# Tuning a minibinder against a Chloroflexota protein

The target is a dipeptidylpeptidase IV N-terminal domain-containing protein from Chloroflexota, possibly just one domain of it.

Target sequence: MDPDGSNRHFYSDSPLVKQQFESMFDQYRISPDGRYRAYVTQGPNDTSPQIYIQGEVNQYGIAPTWKVTKGFTKVCYDPMWSPDGVKLVFVSEEDGSDDIWVINIDGSNPINLTPNLWEWDKHPSWSPDGRHIIFWSNRTGIKNIYIMDNDGRNVRNLSNTAWDEWRPLWIR

Starting binder, 84 residues: QEIKLSPEQLEKLKKILKKNLKKLKKFFRKKGLNPKALNQEPIHFDVKGAPLNIEVEIDDDDDDDDDDDDDDDMDLNIIVRKVQ

Co-folded model of the target and the binder:
Amino acid sequence: MDPDGSNRHFYSDSPLVKQQFESMFDQYRISPDGRYRAYVTQGPNDTSPQIYIQGEVNQYGIAPTWKVTKGFTKVCYDPMWSPDGVKLVFVSEEDGSDDIWVINIDGSNPINLTPNLWEWDKHPSWSPDGRHIIFWSNRTGIKNIYIMDNDGRNVRNLSNTAWDEWRPLWIR
Amino acid sequence: QEIKLSPEQLEKLKKILKKNLKKLKKFFRKKGLNPKALNQEPIHFDVKGAPLNIEVEIDDDDDDDDDDDDDDDMDLNIIVRKVQ
Repeated sequence: MDPDGSNRHFYSDSPLVKQQFESMFDQYRISPDGRYRAYVTQGPNDTSPQIYIQGEVNQYGIAPTWKVTKGFTKVCYDPMWSPDGVKLVFVSEEDGSDDIWVINIDGSNPINLTPNLWEWDKHPSWSPDGRHIIFWSNRTGIKNIYIMDNDGRNVRNLSNTAWDEWRPLWIR
Repeated sequence: QEIKLSPEQLEKLKKILKKNLKKLKKFFRKKGLNPKALNQEPIHFDVKGAPLNIEVEIDDDDDDDDDDDDDDDMDLNIIVRKVQ
């Protein structure tokens, strides 16, 4: 993010650019079956932004929402659905620094996948088969793309060029 | 900014919300998740096109759940609030 904000042009007055960005964003936060939406907000009892899910909207325009990151006190953001639709991977400072976490959508079994490995771990995404997670990290002083097993094991640096950073093992 | 509903309005709302919650609990069961996780904290309902939030607590007293039509026996405590 530039200090003057000039590099935020994808939120510019251009309706096409704004529409394309919002469409891409909704795709990444919509569950695989298209029925659920994960989002970040700060509820009235939250001390910081947390991850919520909005369920299916019924014929009356009514949809349930519930908090997924139960018990978290620090910021949680960047949720992404697992391909089977039962988990979210996300970023949280809950253990002191931005780490990659996974949680069931019912709020059970939160796990820090990158404990004590990285100072800055962000933008997680699942492989299409759910076996791997890619994420960005700058702990080595430059921003690189890493891949790990879905349980946090076998962390590998995939980036040695800009192309490697944009070519994960799966198509987005 | 709580909004008071008549008893008739409240019963109609409860019926609609129970249907929604039954679907959600069935989805949780189908995915191997715990439908009773929805009973532990209030669930909020957004209303598209209206500045309303509906806060719902599911009564924990109903232990006879989920085998048949037991979800029809959910007791709901409902608060309707004006958001903006």

The target's site runs along a strand from Gly61 to Lys67, with Tyr60, Lys70 and the stretch from Asn104 to Asp106 around it. All structures and binding effects here are computed, not measured, and may be mistaken.

Each round modifies the best design so far, initially the starting binder. Changed residues belong to the binder, and their contact partners to the target.

## Round 1: I16Y, V47A

Ile16, in the first helix, rests against Tyr60, and Val47, in the first strand, against Ile62. With I16Y and V47A, the binder likely ranks far below the starting design. No reliable pose emerges, so contacts cannot explain the loss.

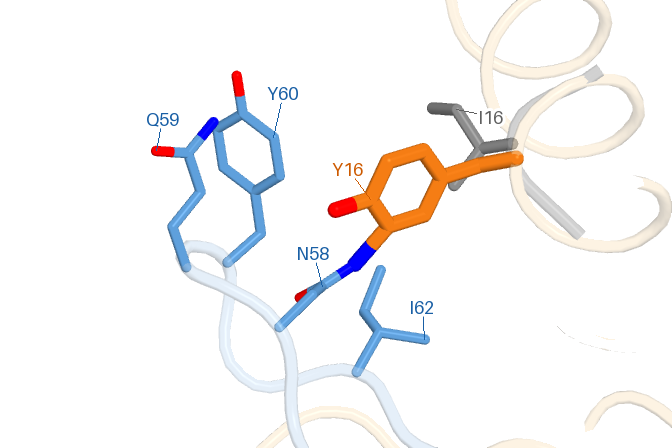
I16Y near the target's Tyr60 and Ile62, with the old side chain gray, the new one orange and target residues blue. Only one of the repeated predictions is pictured each time, with dashes for its possible hydrogen bonds; the discussion ignores those that don't recur across predictions.

## Round 2: N34K, A37M, F45I

The backbones of Asn34 and Ala37 hydrogen-bond to Asp106 and Lys70 respectively, while Phe45, in the strand, covers Ile62, Ala63 and Pro64. One would expect this variant to bind much more weakly. Its placement is uncertain, and no single change can be blamed.

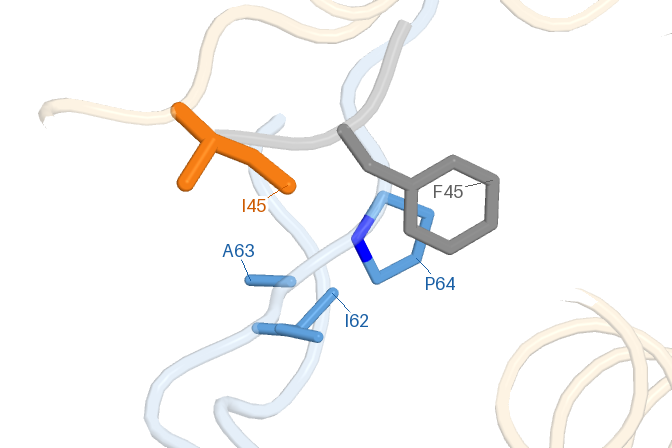
F45I near the target's Ile62, Ala63 and Pro64, overlaid on the earlier pose.

## Round 3: L33V, F45Y

The loop residue Leu33 nestles against Asn104, Ile105 and Asp106, and Phe45 lies over Ile62 through Pro64. Should these changes be made, recognition is predicted to deteriorate sharply. No dependable pose results, though valine's shorter reach or tyrosine's hydroxyl might disturb the fit.

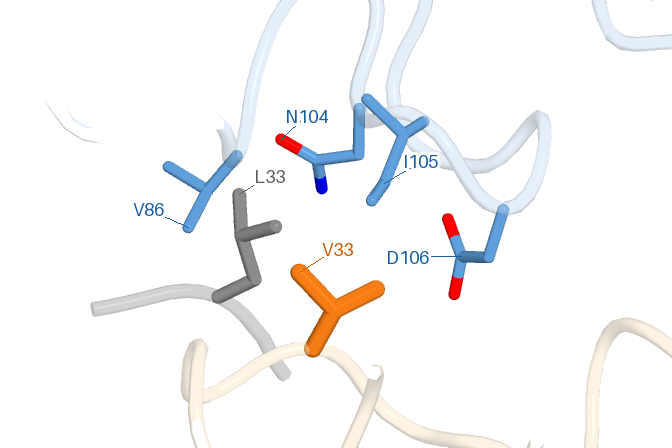
L33V beside the target's Val86, Asn104, Ile105 and Asp106.

## Round 4: I16F, N34T

Ile16 touches Tyr60, and Asn34's backbone bonds to Asp106. This pair likely puts the binder well below the starting design. Without a trustworthy pose, the cause stays open.

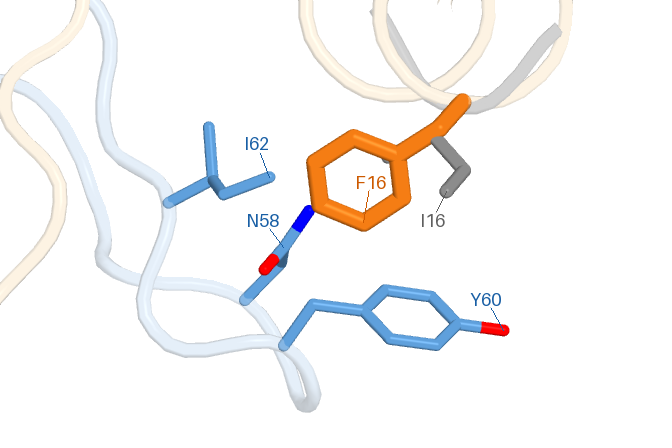
I16F near the target's Asn58, Tyr60 and Ile62, overlaid on the earlier pose.

## Round 5: L24A, L33A, A37G

Leu24, in the first helix, meets Tyr36, Pro64 and Trp66. Leu33 meets Asn104 through Asp106, and Ala37's backbone bonds to Lys70. One would expect far weaker binding from this variant. It finds no convincing pose, plausibly because so much hydrophobic surface is removed.

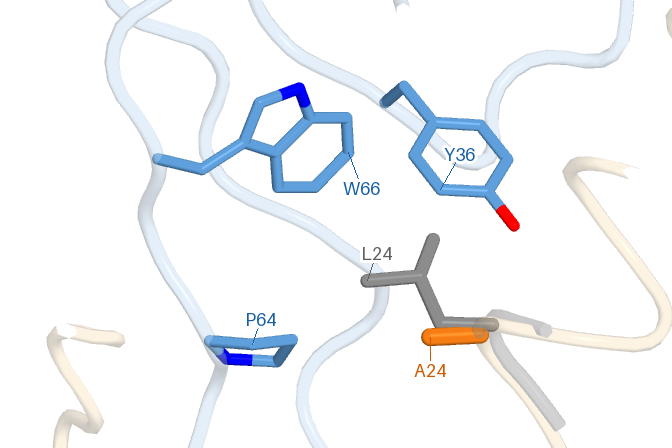
L24A near the target's Tyr36, Pro64 and Trp66, overlaid on the earlier pose.

## Round 6: I43V, H44Y, A50L

In the strand, Ile43 touches Pro64 and His44 pairs with Thr65, backbone to backbone. Ala50, in a loop, has no lasting partner. With these changes, recognition is predicted to improve, and all three carry forward.

Tyr44 keeps the backbone pairing and adds contact with Pro44. Val43 only grazes Pro64 and Thr65, Leu50 finds no steady partner, and Ile16 loses Tyr60. An aromatic ring against proline is a plausible source of the gain, though nothing isolates it.

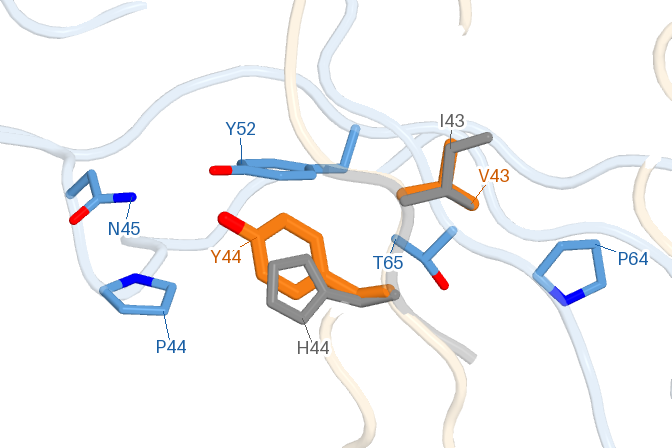
H44Y and I43V beside the target's Pro44, Pro64 and Thr65.

## Round 7: L17V, F45M

Leu17, in the first helix, brushes Ile62, while Phe45 covers Ile62 and Pro64. The resulting binder likely ranks far below the best design so far. Met45 keeps both partners, but Val17 has none and the pose shifts. Flexible methionine may brace this patch less well than a ring.

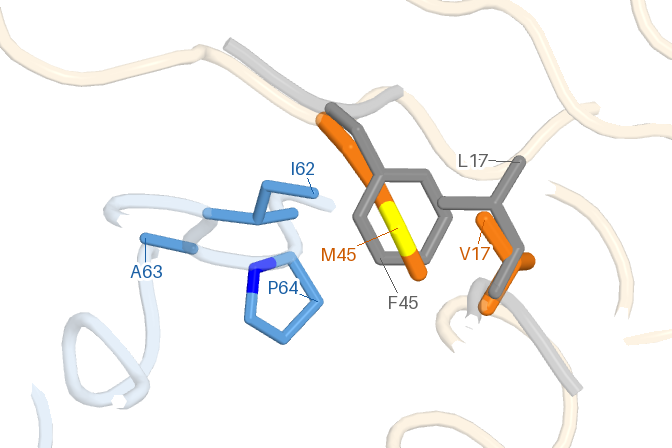
F45M and L17V near the target's Ile62, Ala63 and Pro64.

## Round 8: L38W, F45L, K48I

Leu38, in the second helix, touches Trp66, and Phe45 covers Ile62 and Pro64. The loop residue Lys48 lies against Gly61 and bonds to its backbone. One would expect this variant to bind much less tightly.

Leu45 and Ile48 keep those contacts, and others appear elsewhere, but Trp38 loses Trp66. Tryptophan may be too bulky for the leucine's place.

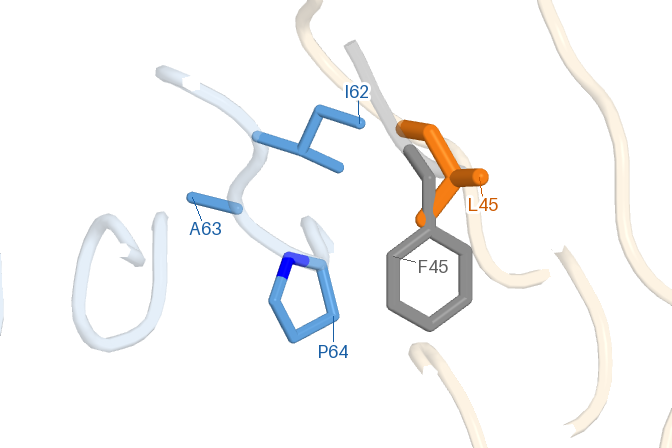
F45L beside the target's Ile62, Ala63 and Pro64.

## Round 9: N20E, Q40E

Asn20, in the first helix, touches Pro64, and Gln40, in the second, hydrogen-bonds to Lys70. Should both become glutamate, recognition is predicted to improve, making this the best design so far.

Glu20 hydrogen-bonds to Asn58, Glu40 forms a salt bridge with Lys70, and the binder's Asp46 regains a hydrogen bond to Gln54. Longer reach at 20 and complementary charge at 40 could each contribute.

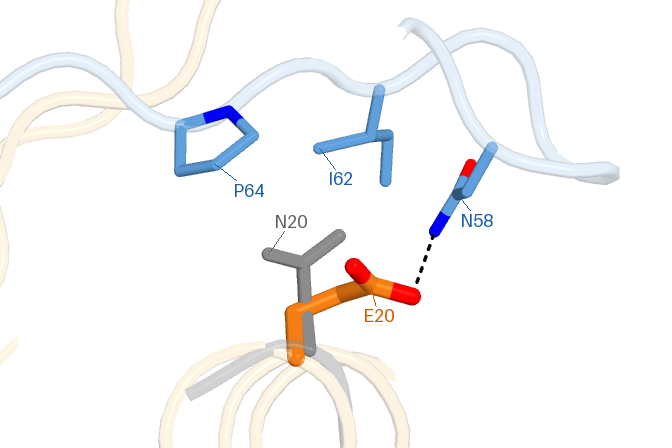
N20E near the target's Asn58, Ile62 and Pro64.

## Round 10: F28Y, K48P

Phe28, in the first helix, sits against Trp66 and Asp106. Lys48 touches Val57 and pairs with Gly61's backbone. With these changes, the binder likely ranks below the best design so far.

Tyr28 adds a hydrogen bond to Trp66, but Pro48 loses Val57 and, lacking an amide hydrogen, the backbone bond. The binder's Asp46 also releases Gln54. These losses may outweigh the addition.

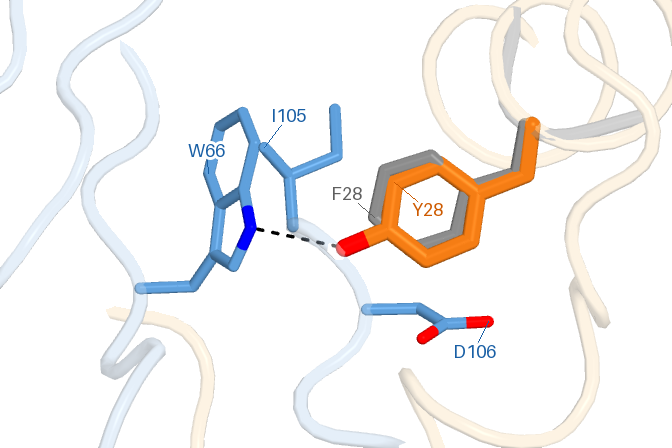
F28Y beside the target's Trp66, Ile105 and Asp106.

## Round 11: F28V, L33N, Y44N

Phe28 meets Trp66 and Asp106, Leu33 spans Val86 and Asn104 through Asp106, and Tyr44 touches Pro44. One would expect a far weaker hold from this variant.

Val28 loses steady contact, Asn33 retains only Asp106, and Asn44 gives up Pro44 while still pairing with Thr65. Smaller or polar side chains probably leave these hydrophobic surfaces poorly covered.

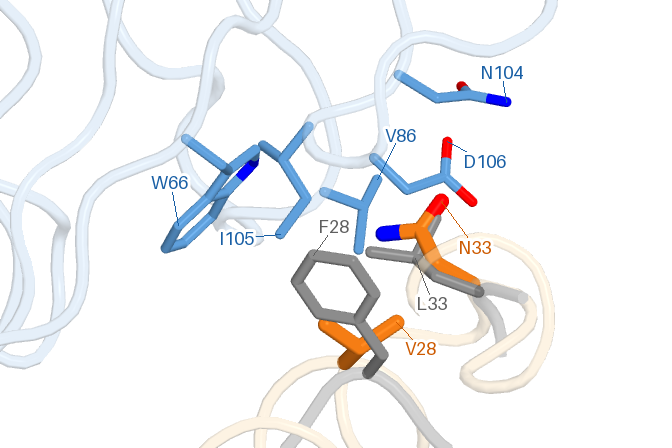
L33N and F28V near the target's Trp66, Val86, Ile105 and Asp106.

## Round 12: E40Y, V43R

Glu40 forms the salt bridge with Lys70, and Val43 skims Pro64 and Thr65. With these changes, predicted recognition deteriorates greatly. Tyr40 has no steady partner, and Arg43 reaches Trp66 but brings positive charge near Lys70. Attraction appears to give way to repulsion.

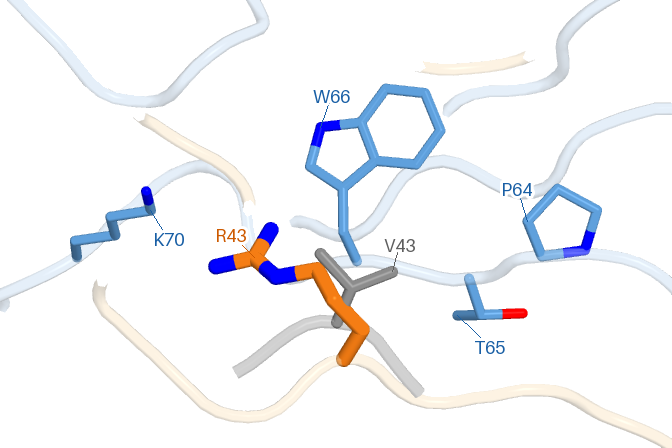
V43R near the target's Trp66 and Lys70.

## Round 13: N34S, K48Y

Asn34's backbone bonds to Asp106, while Lys48 touches Val57 and Gly61. This variant likely ranks far below the best design so far. Both positions keep their backbone bonds, and only the Val57 contact disappears, which hardly explains so large a drop.

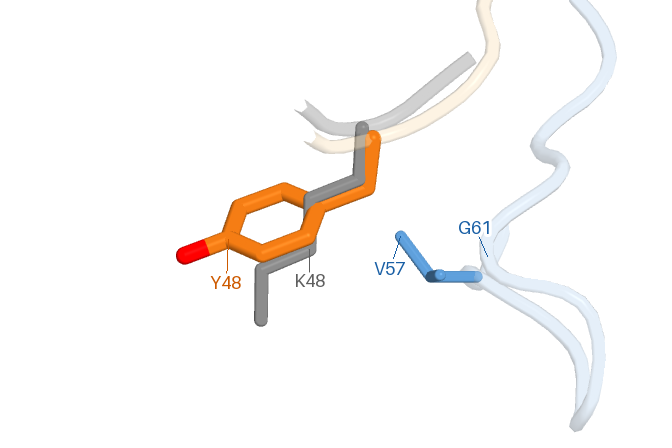
K48Y beside the target's Val57 and Gly61.

## Round 14: A37S, Y44E, D46Q

Ala37 bonds to Lys70 and touches Asp106, Tyr44 meets Pro44, and Asp46, in the strand, bonds to Gln54. One would expect this variant to bind more weakly.

Strand pairing survives, but Ser37 only brushes its partners, Glu44 loses Pro44, and Gln46 trades the Gln54 bond for contact with Thr65. Backbone pairing alone seems unable to make up the difference.

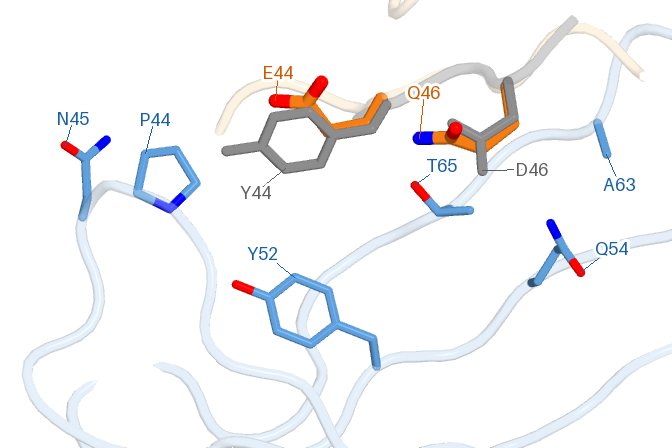
D46Q and Y44E near the target's Pro44, Gln54, Ala63 and Thr65.

## Round 15: E40Q, F45E, K48Y

Glu40 pairs with Lys70, Phe45 covers Ile62 and Pro64, and Lys48 meets Val57 and Gly61. Should all three change, recognition is predicted to fall steeply. No credible pose emerges. Removing the salt bridge and placing charge on a hydrophobic patch could both be costly.

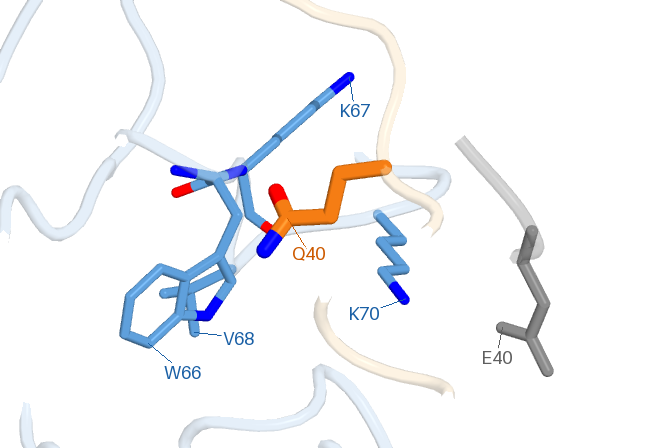
E40Q near the target's Lys67 and Lys70, overlaid on the earlier pose.

## Round 16: A37M, F45I, D46H

Ala37 contacts Lys70 and Asp106, Phe45 covers Ile62 and Pro64, and Asp46 bonds to Gln54. With these changes, the binder likely ranks below the best design so far.

Met37 extends to Gly107 and Ser108 but loses its backbone bond to Lys70. Ile45 loses Ile62, and His46 loses Gln54. The extra reach apparently does not compensate.

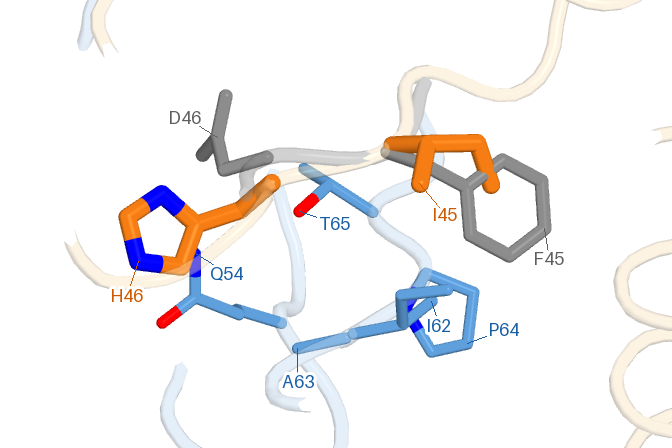
D46H and F45I beside the target's Gln54, Ile62, Ala63 and Pro64.

## Round 17: I16E, F27L, F45W

Ile16 touches Tyr60, Phe27 in the same helix spans Tyr36 and Ile105, and Phe45 covers Ile62 and Pro64. One would expect much weaker binding from this variant.

Trp45 adds Ala63, but Glu16 only grazes Tyr60 and Leu27 loses Ile105. Poorer hydrophobic contact along the helix may be responsible, although the larger ring at 45 could also hurt.

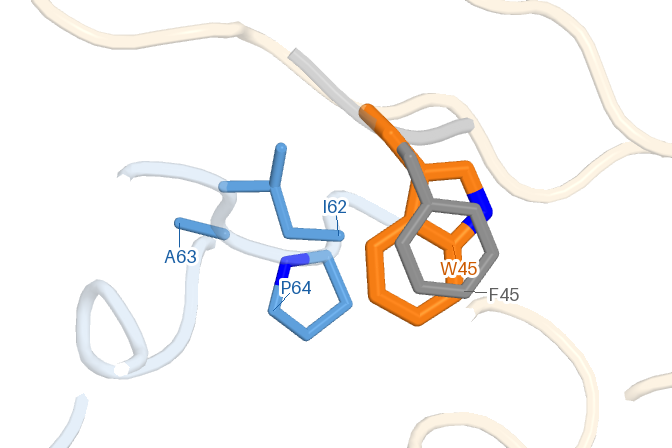
F45W beside the target's Ile62, Ala63 and Pro64.

## Round 18: F28Q, K48M

Phe28 meets Trp66 and Asp106, and Lys48 meets Val57 and Gly61. With this pair, recognition is predicted to deteriorate markedly. Met48 preserves its contacts, whereas Gln28 leaves Trp66 and scarcely reaches Asp106. The missing ring is a likely cause, though lysine's charge may matter too.

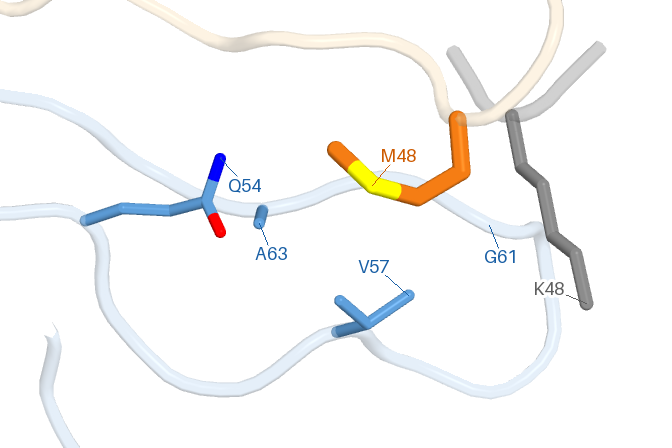
K48M near the target's Val57 and Gly61.

## What this target wants

The overall best comes from round 9 and carries N20E, Q40E, I43V, H44Y and A50L. It is predicted to bind far better than the start, with a confidently modelled interface.

Final sequence: QEIKLSPEQLEKLKKILKKELKKLKKFFRKKGLNPKALNEEPVYFDVKGLPLNIEVEIDDDDDDDDDDDDDDDMDLNIIVRKVQ

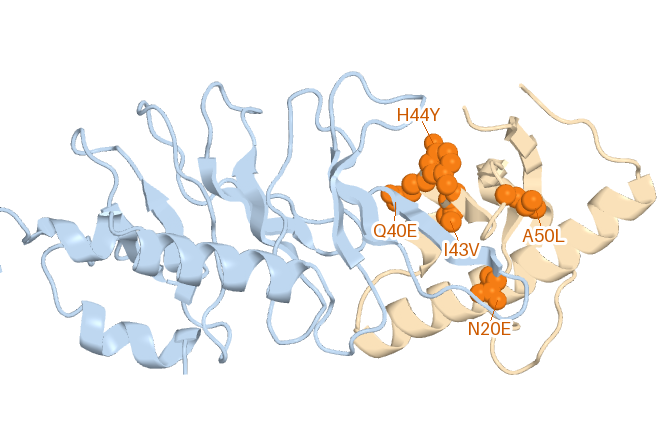
The final complex, with the target pale blue, the binder pale orange and side chains that differ from the start as orange spheres.

The predictions favor a binder whose backbone at positions 44, 46 and 48 pairs with the target's Thr65, Ala63 and Gly61. Along that stretch they favor Tyr44 against the target's Pro44, Phe45 over Ile62 and Pro64, Asp46 bonded to Gln54, and Lys48 beside Val57.

They also favor substantial hydrophobic side chains nearby: the binder's Leu24, Phe28 and Leu38 against Trp66, and its Phe27 and Leu33 against Ile105. Glutamates suit the polar partners, with the binder's Glu20 reaching Asn58, Glu40 pairing with Lys70, and Glu41 with Lys67.

Because changes always come in groups, individual preferences remain inferences. Still, the predictions argue against shrinking the hydrophobic anchors or making them polar, replacing Phe45, putting proline at 48, or bringing positive charge near the target's Lys70.